# Side-chain swaps in an antibody against a clostridial transposase

The antibody Fv covers a mixed surface on a transposase from Clostridia: a lysine-bearing helix, an aromatic patch, and a loop where an isoleucine precedes two acidic residues.

Target: MRIWGKVIKNNKIIKDEVVISDGEGSYQDNLKLCIKELCYKLDISKPYWLPPNVKEYNRRRKTTFNENHFIDEIDFDKFIIEEISSEEN

Starting antibody: VH: EVQLVESGGGLVQPGGSLRLSCAASGFTISRSVVSWVRQAPGKGLEWVSVIDRGGDTYYADSVKGRFTISRHNSKNTLYLQMNSLRAEDTAVYYCARRREGLDVWGQGTTVTVSS VL: DIVMTQSPSFLSASVGDRVTITCRASQGFLKDLAWYQQKPGKAPKLLIYADDTLQSGVPSRFSGSGSGTEFTLTISSLQPEDFATYYCQQDVDIFIVTFGQGTKLEIK

The two are predicted to dock like this:
């Protein structure tokens, strides 16, 4: 599993990371670990998943988080995660 | 140092009212998520109410319509207005800051609702 | 309704024992679990957040594990100060939390 995380401010990517998890757990377990590592590397709080995020991610393997998804105040506009495939390169 | 200090607990009769205060220091309450959590004597923890950064309020079903959470940003203080008090509201009331988990708790203030 | 169930509700153990407390939670996509310790007459204290991350200042004999709907708090070697009540906690919504019923850990 390879997950790309992008932090957006003023329509620009201000920082991004790609993380990999190949653990033995479920897809959700590995995604949870990837998001934890992304947030650590990007120095941001972890987003809370609302039902629209779950639906969007299940369909597209991509979802966008904004200020409504964070318990703590954020200093950016969006956090976008997307599963990426090495086959697309 | 990050602290929360509750006050305003006491003995009140059923149907009475009481206002609890929670003073914050070392962080800004209006930029945080702070909750009320209560514990009846010999019982577990029960979430009561929260106010979010935007000022939207949320309540446990057991207190909806009777309790009102609010804050005063310049005083850095959270409030819980408790009206129409019942015997089952007897508890220690804590305020707690929410981040990843409830990482800062006050010492608690005791509310006793009794004839 | 999200229901948190701890097992056991009561545990008697000796200093030096390895203790395991389980929390079963309702289903939820990517929800995190926290563990709290409470001693008589004191406020709860956060031990573990994000399932397995140890809060600063908490002894390393405490550990969290699990995923999905089943989570475990482990104390590898009980100390006298560990006799307390333990609670798990999960999110109901972004700002709303719920607690397990508690596990009272007493000296044998």

All structures and outcomes here are computed, and none has been measured in a laboratory. Antibody residues are labelled heavy or light and numbered sequentially along each chain; unlabelled residues belong to the target.

## The aromatic patch and its neighbours

The first mutant is light Asp91Gln + Ile94Met, in CDR-L3. Both original residues touch Tyr48, and the isoleucine also meets His69. The mutant is predicted to bind better and is carried forward. Light Gln91 stays against Tyr48, while light Met94 adds Phe70 and Ile71 to its contacts. Flexible methionine may fit this hydrophobic surface better, though neither swap is tested alone.

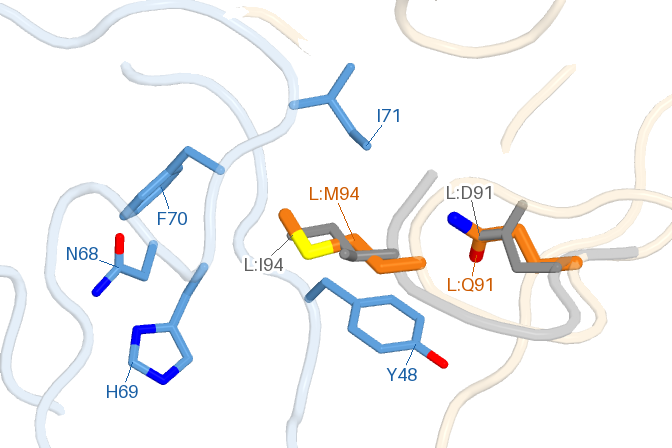
Light Asp91Gln + Ile94Met near Tyr48, His69, Phe70 and Ile71, with old side chains gray, new ones orange and target residues blue. Throughout, dashed lines are the polar contacts of just the one model drawn; the description keeps to bonds found in a majority of the models.

Heavy Arg53Ser + Glu100Asp comes with light Asp51Tyr. Heavy Arg53 hydrogen-bonds to the backbone of Phe70 and Ile71, heavy Glu100 grazes Lys46, and light Asp51 forms a salt bridge with Lys32. This mutant scores far below the best design so far and cannot be placed reliably. Serine is probably too short to keep the backbone bonds.

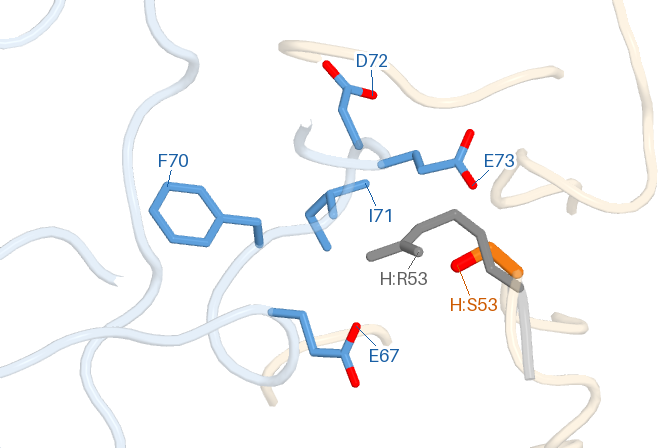
Heavy Arg53Ser, overlaid on the earlier pose, near Glu67, Phe70 and Ile71.

Light Phe29Tyr + Ala50Tyr + Val92Glu changes a ring lying against Gln28, Trp49 and Val54, an alanine just reaching Lys36 and Lys46, and a valine brushing Tyr48. The combination is predicted to be helpful and is kept. Light Tyr29 retains the ring's contacts, light Glu92 remains peripheral, and light Tyr50 rests on Lys46 and hydrogen-bonds to its backbone. That bond may help offset a lost salt bridge between heavy Arg31 and Glu73.

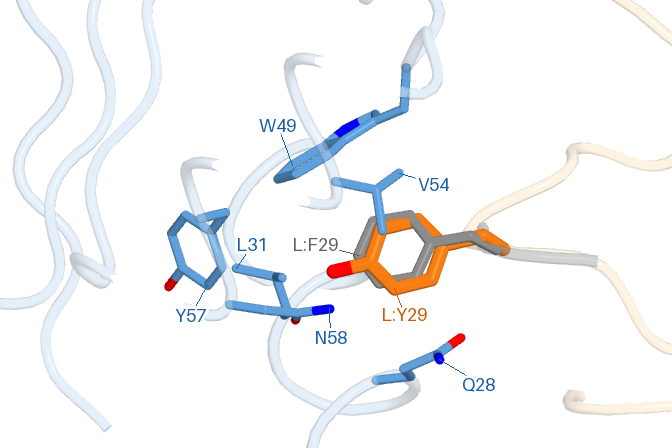
Light Phe29Tyr beside Gln28, Trp49 and Val54.

## The lysine-bearing helix and the acidic loop

Light Leu30Asn + Lys31Trp + Tyr50Lys replaces a leucine nestled among Gln28, Leu31, Lys32 and Trp49, a lysine with a backbone hydrogen bond to Lys32, and the tyrosine on Lys46. By the model, the mutant is much less likely to bind. No dependable complex emerges, perhaps because hydrophobic contact is lost and a positive charge now faces Lys46.

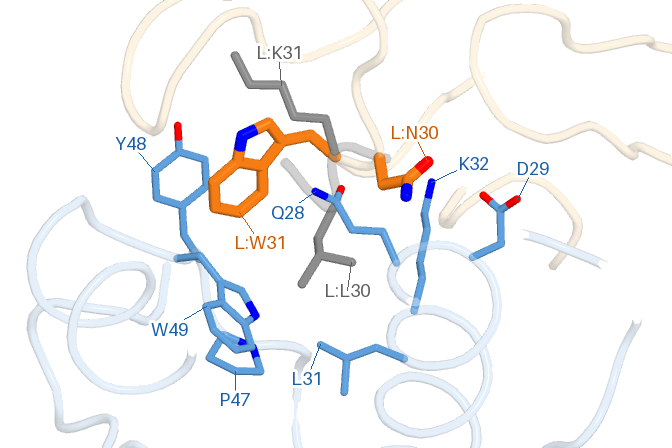
Light Leu30Asn + Lys31Trp, overlaid on the earlier pose, near Leu31, Lys32 and Trp49.

Heavy Arg98Asn + light Asp51Glu alters a CDR-H3 contact with Ile71 and the CDR-L2 salt bridge to Lys32. The pair is predicted to diminish binding sharply, leaving the antibody's position uncertain. Since glutamate preserves the charge, losing the long arginine is the likelier cause.

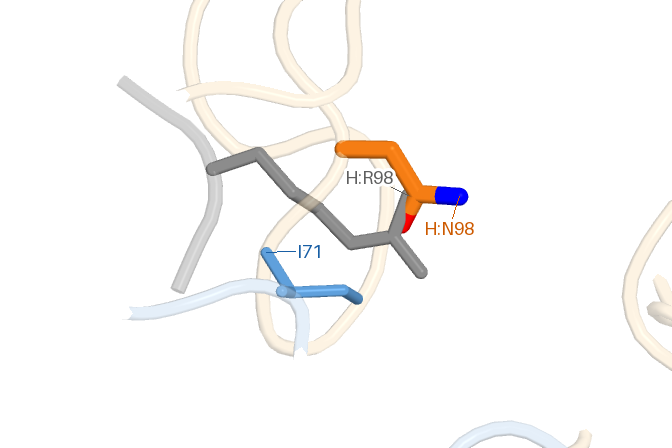
Heavy Arg98Asn beside Ile71.

In light Leu30Tyr + Tyr50Phe + Glu92Leu, the leucine sits between the helix and Trp49, the tyrosine bonds to Lys46, and the glutamate skims Tyr48. Predicted binding is far worse, with no trustworthy structure. A ring may crowd the leucine's site, and phenylalanine lacks a hydroxyl for hydrogen bonding.

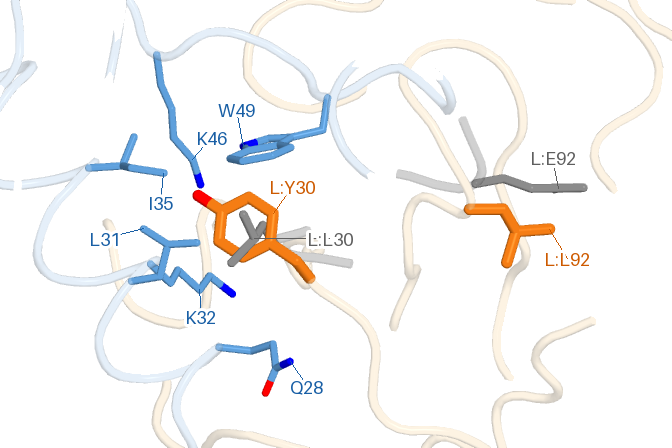
Light Leu30Tyr + Glu92Leu with Leu31, Lys32, Lys46 and Trp49.

Light Tyr29Gly + Lys31Glu changes the CDR-L1 residues that lie on Trp49 and Val54 and bond to Lys32. It scores below the best design so far. Light Gly29 makes no lasting contact, light Glu31 simply rests against Lys32, and light Leu30 loses Lys32 and Trp49. The ring may therefore help position the loop.

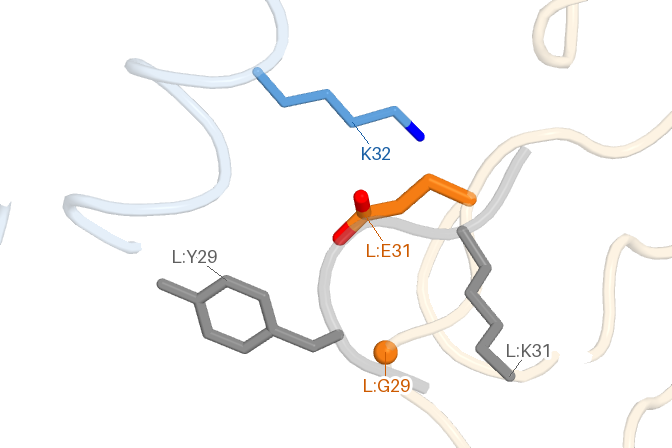
Light Tyr29Gly + Lys31Glu near Lys32, with the earlier antibody overlaid on the new pose.

Light Tyr50Phe + Asp51Ile swaps the neighbours that bond to the Lys46 backbone and pair with Lys32. Together they are predicted to be very harmful, and the model finds no convincing arrangement. Removing both a hydroxyl and a charge plausibly leaves these lysines short of polar partners.

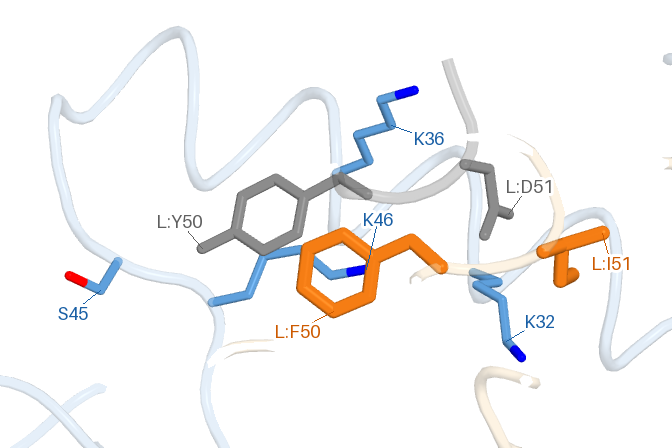
Light Tyr50Phe + Asp51Ile near Lys32, Lys36 and Lys46.

Heavy Arg99Lys joins light Asp52Asn + Phe95Asn. The original residues, respectively, form salt bridges with Asp72 and Lys36 and touch Ile71. The mutant is predicted to bind much worse. Heavy Lys99 still touches Asp72 and light Asn52 hydrogen-bonds to Lys36, but both salt bridges vanish, and light Asn95 leaves Ile71. Even similar side chains apparently miss the geometry or charge needed here.

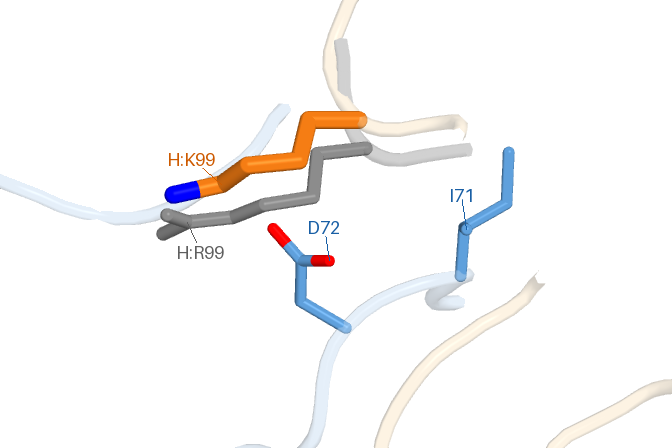
Heavy Arg99Lys beside Ile71 and Asp72.

## CDR-H1 and the light-chain loops

Heavy Val33Tyr accompanies light Lys31Pro + Leu33Ser. The valine touches Ile71, the lysine has a backbone bond to Lys32, and the leucine has no consistent target contact. These swaps are predicted to boost binding, and all are retained. Heavy Tyr33 and light Pro31 preserve the old contacts, while light Ser33 stays off the target. Nearby, heavy Arg98 gains a hydrogen bond to Tyr48 and light Tyr29 gains one to Asn58, although light Gln91 leaves Tyr48. The benefit may be indirect, through reshaped loops.

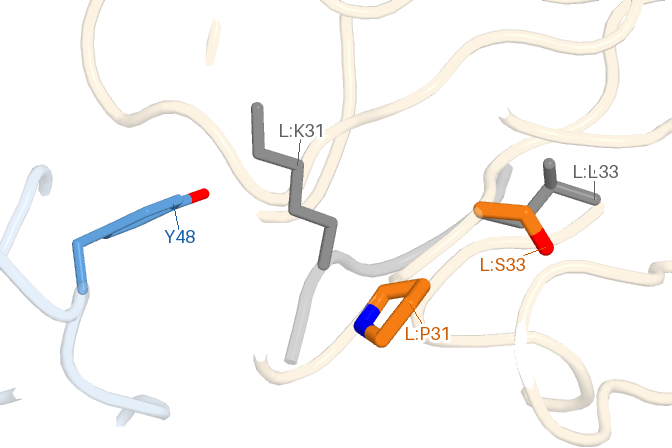
Light Lys31Pro + Leu33Ser with Tyr48.

Heavy Arg31His + light Asp51Glu changes a contact with Glu73 and the salt bridge to Lys32. The pair is predicted to be harmless but brings no gain and is not kept. Both interactions survive. This tolerance of glutamate points further toward heavy Arg98Asn as the cause of the earlier drop, although the background differs.

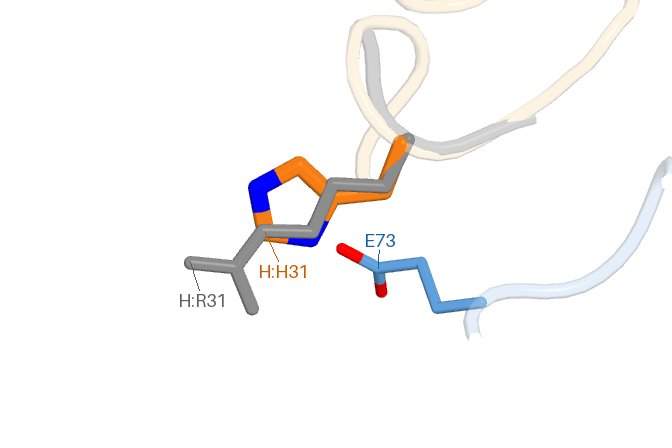
Heavy Arg31His beside Glu73.

Light Leu30Asp + Pro31Tyr + Glu92Thr replaces the leucine against Leu31 and Trp49, the proline bonded to Lys32, and the glutamate near Tyr48. The result scores far below the best design so far. Light Asp30 and light Tyr31 only graze Lys32, light Thr92 loses contact, and light Tyr29 leaves Trp49. A charge in the leucine's largely hydrophobic site probably helps dislodge the loop.

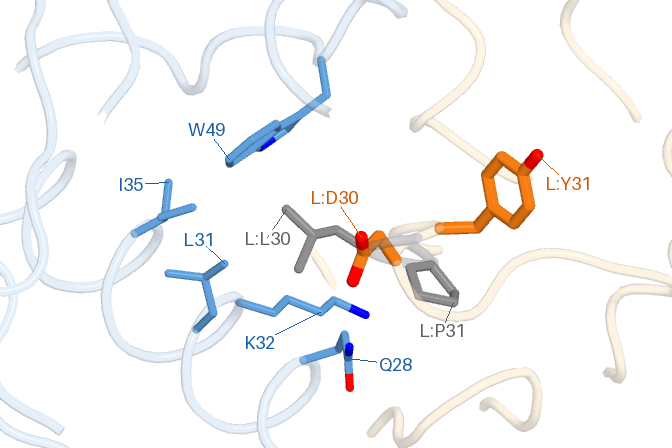
Light Leu30Asp + Pro31Tyr near Leu31, Lys32 and Trp49.

## Around Ile71 and Trp49

Heavy Tyr33Phe + Arg98Met is combined with light Tyr29Asp. Both heavy residues touch Ile71, the arginine also bonds to Tyr48, and light Tyr29 covers Trp49, Val54 and Asn58. Binding becomes far less likely, by the model, and no reliable pose is found. Loss of the light-chain ring and the arginine's hydrogen bond could each contribute.

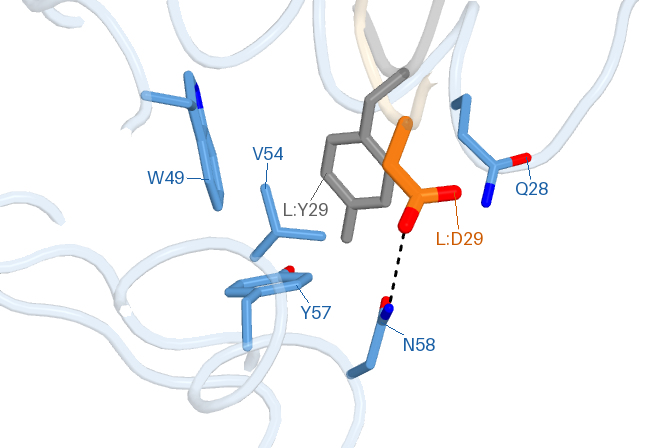
Light Tyr29Asp near Trp49, Val54 and Asn58.

Heavy Tyr33Lys with light Tyr29Leu + Asp52Lys changes the partners of Ile71, Trp49 and Lys36, respectively. The mutant is predicted to bind far worse. Heavy Lys33 still reaches Ile71, but light Leu29 leaves the aromatic patch, light Lys52 disengages, and light Thr53 loses its hydrogen bond to Lys36. Charge repulsion and the missing ring are plausible causes.

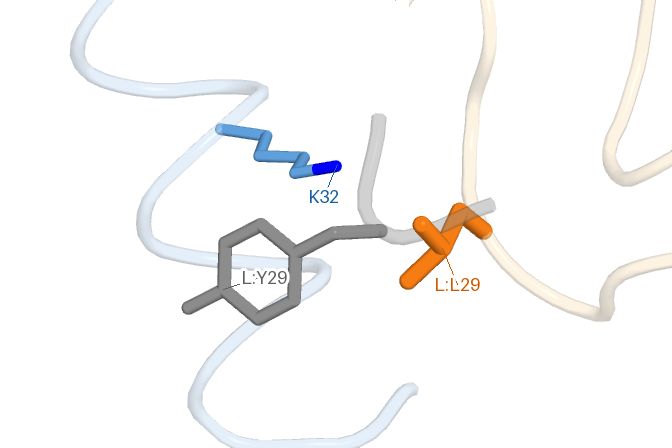
Light Tyr29Leu near Lys32, with the earlier antibody overlaid on the new pose.

Heavy Arg31Ser with light Tyr29Gln + Asp32Asn alters the Glu73 contact, the ring on Trp49, and a salt bridge to Lys46. The set is predicted to diminish binding greatly. Heavy Ser31 scarcely reaches Glu73, light Gln29 keeps only Val54, and light Asn32 holds Lys46 by a hydrogen bond. Amides seem to be poor substitutes for the ring and the charge.

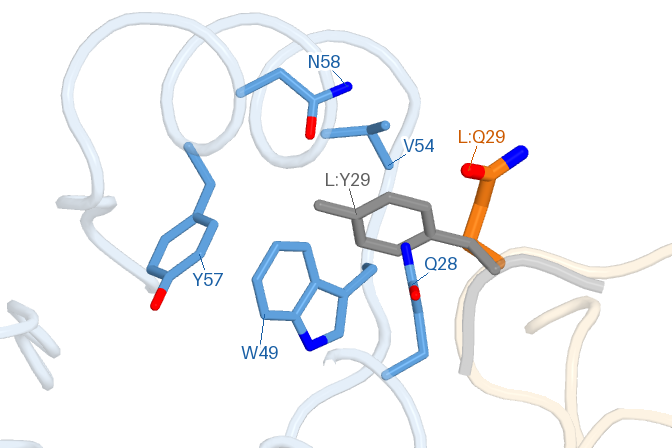
Light Tyr29Gln near Trp49, Val54 and Asn58.

Heavy Tyr33Asn + light Asp51Asn replaces a ring on Ile71 and the acid paired with Lys32. It scores about level with the best design so far and is not adopted. Heavy Asn33 still meets Ile71, whereas light Asn51 hardly contacts Lys32. Neither that ring nor that salt bridge appears essential.

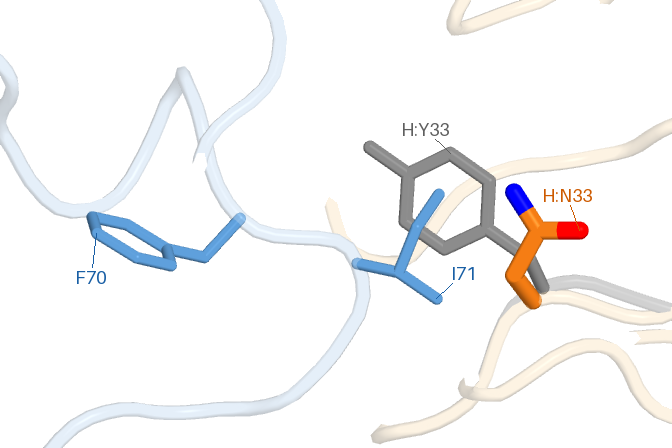
Heavy Tyr33Asn beside Phe70 and Ile71.

Heavy Tyr33Met + Arg98Gln comes with light Leu30Asn. The heavy residues touch Ile71, the arginine bonds to Tyr48, and the leucine lies between the helix and Trp49. This combination is predicted to be strongly harmful. Heavy Met33 keeps Ile71, but heavy Gln98 merely brushes it and loses Tyr48, while light Asn30 retains only Lys32. The latter two swaps probably account for the decline.

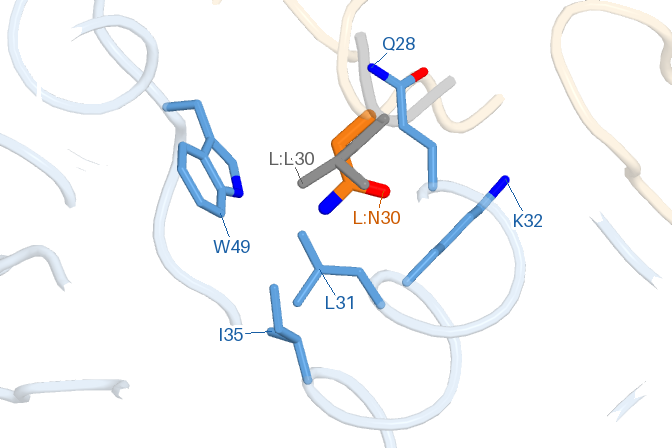
Light Leu30Asn near Gln28, Leu31, Lys32 and Trp49.

## The whole interface

The best design overall carries heavy Val33Tyr and light Phe29Tyr + Lys31Pro + Leu33Ser + Ala50Tyr + Asp91Gln + Val92Glu + Ile94Met. It is predicted to bind far better than the starting antibody, with a confidently modelled interface.

Final antibody: VH: EVQLVESGGGLVQPGGSLRLSCAASGFTISRSYVSWVRQAPGKGLEWVSVIDRGGDTYYADSVKGRFTISRHNSKNTLYLQMNSLRAEDTAVYYCARRREGLDVWGQGTTVTVSS VL: DIVMTQSPSFLSASVGDRVTITCRASQGYLPDSAWYQQKPGKAPKLLIYYDDTLQSGVPSRFSGSGSGTEFTLTISSLQPEDFATYYCQQQEDMFIVTFGQGTKLEIK

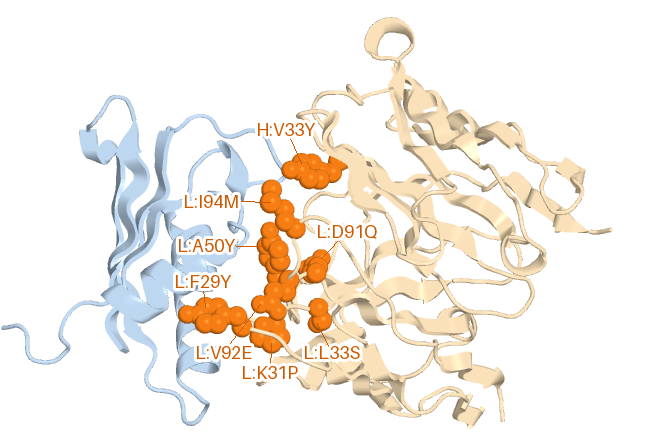
The final complex, with the target pale blue, the antibody pale orange and the changed side chains as orange spheres.

Because every mutant combines swaps, preferences at single positions are inferred. Around Trp49, the predictions favor an aromatic ring at light 29 and leucine at light 30. Facing Lys36 and Lys46, they favor aspartates at light 52 and 32 and tyrosine at light 50. Across Tyr48 and the acidic loop, they favor arginines at heavy 53, 98 and 99, with methionine at light 94.

Heavy 31 tolerates histidine, heavy 33 reaches Ile71 with varied side chains, and light 51 accepts glutamate or asparagine. The changes to avoid are polar or bulky residues at light 30, loss of the ring at light 29 or the hydroxyl at light 50, shorter replacements for the three key arginines, and removal of the negative charge at light 32 or 52.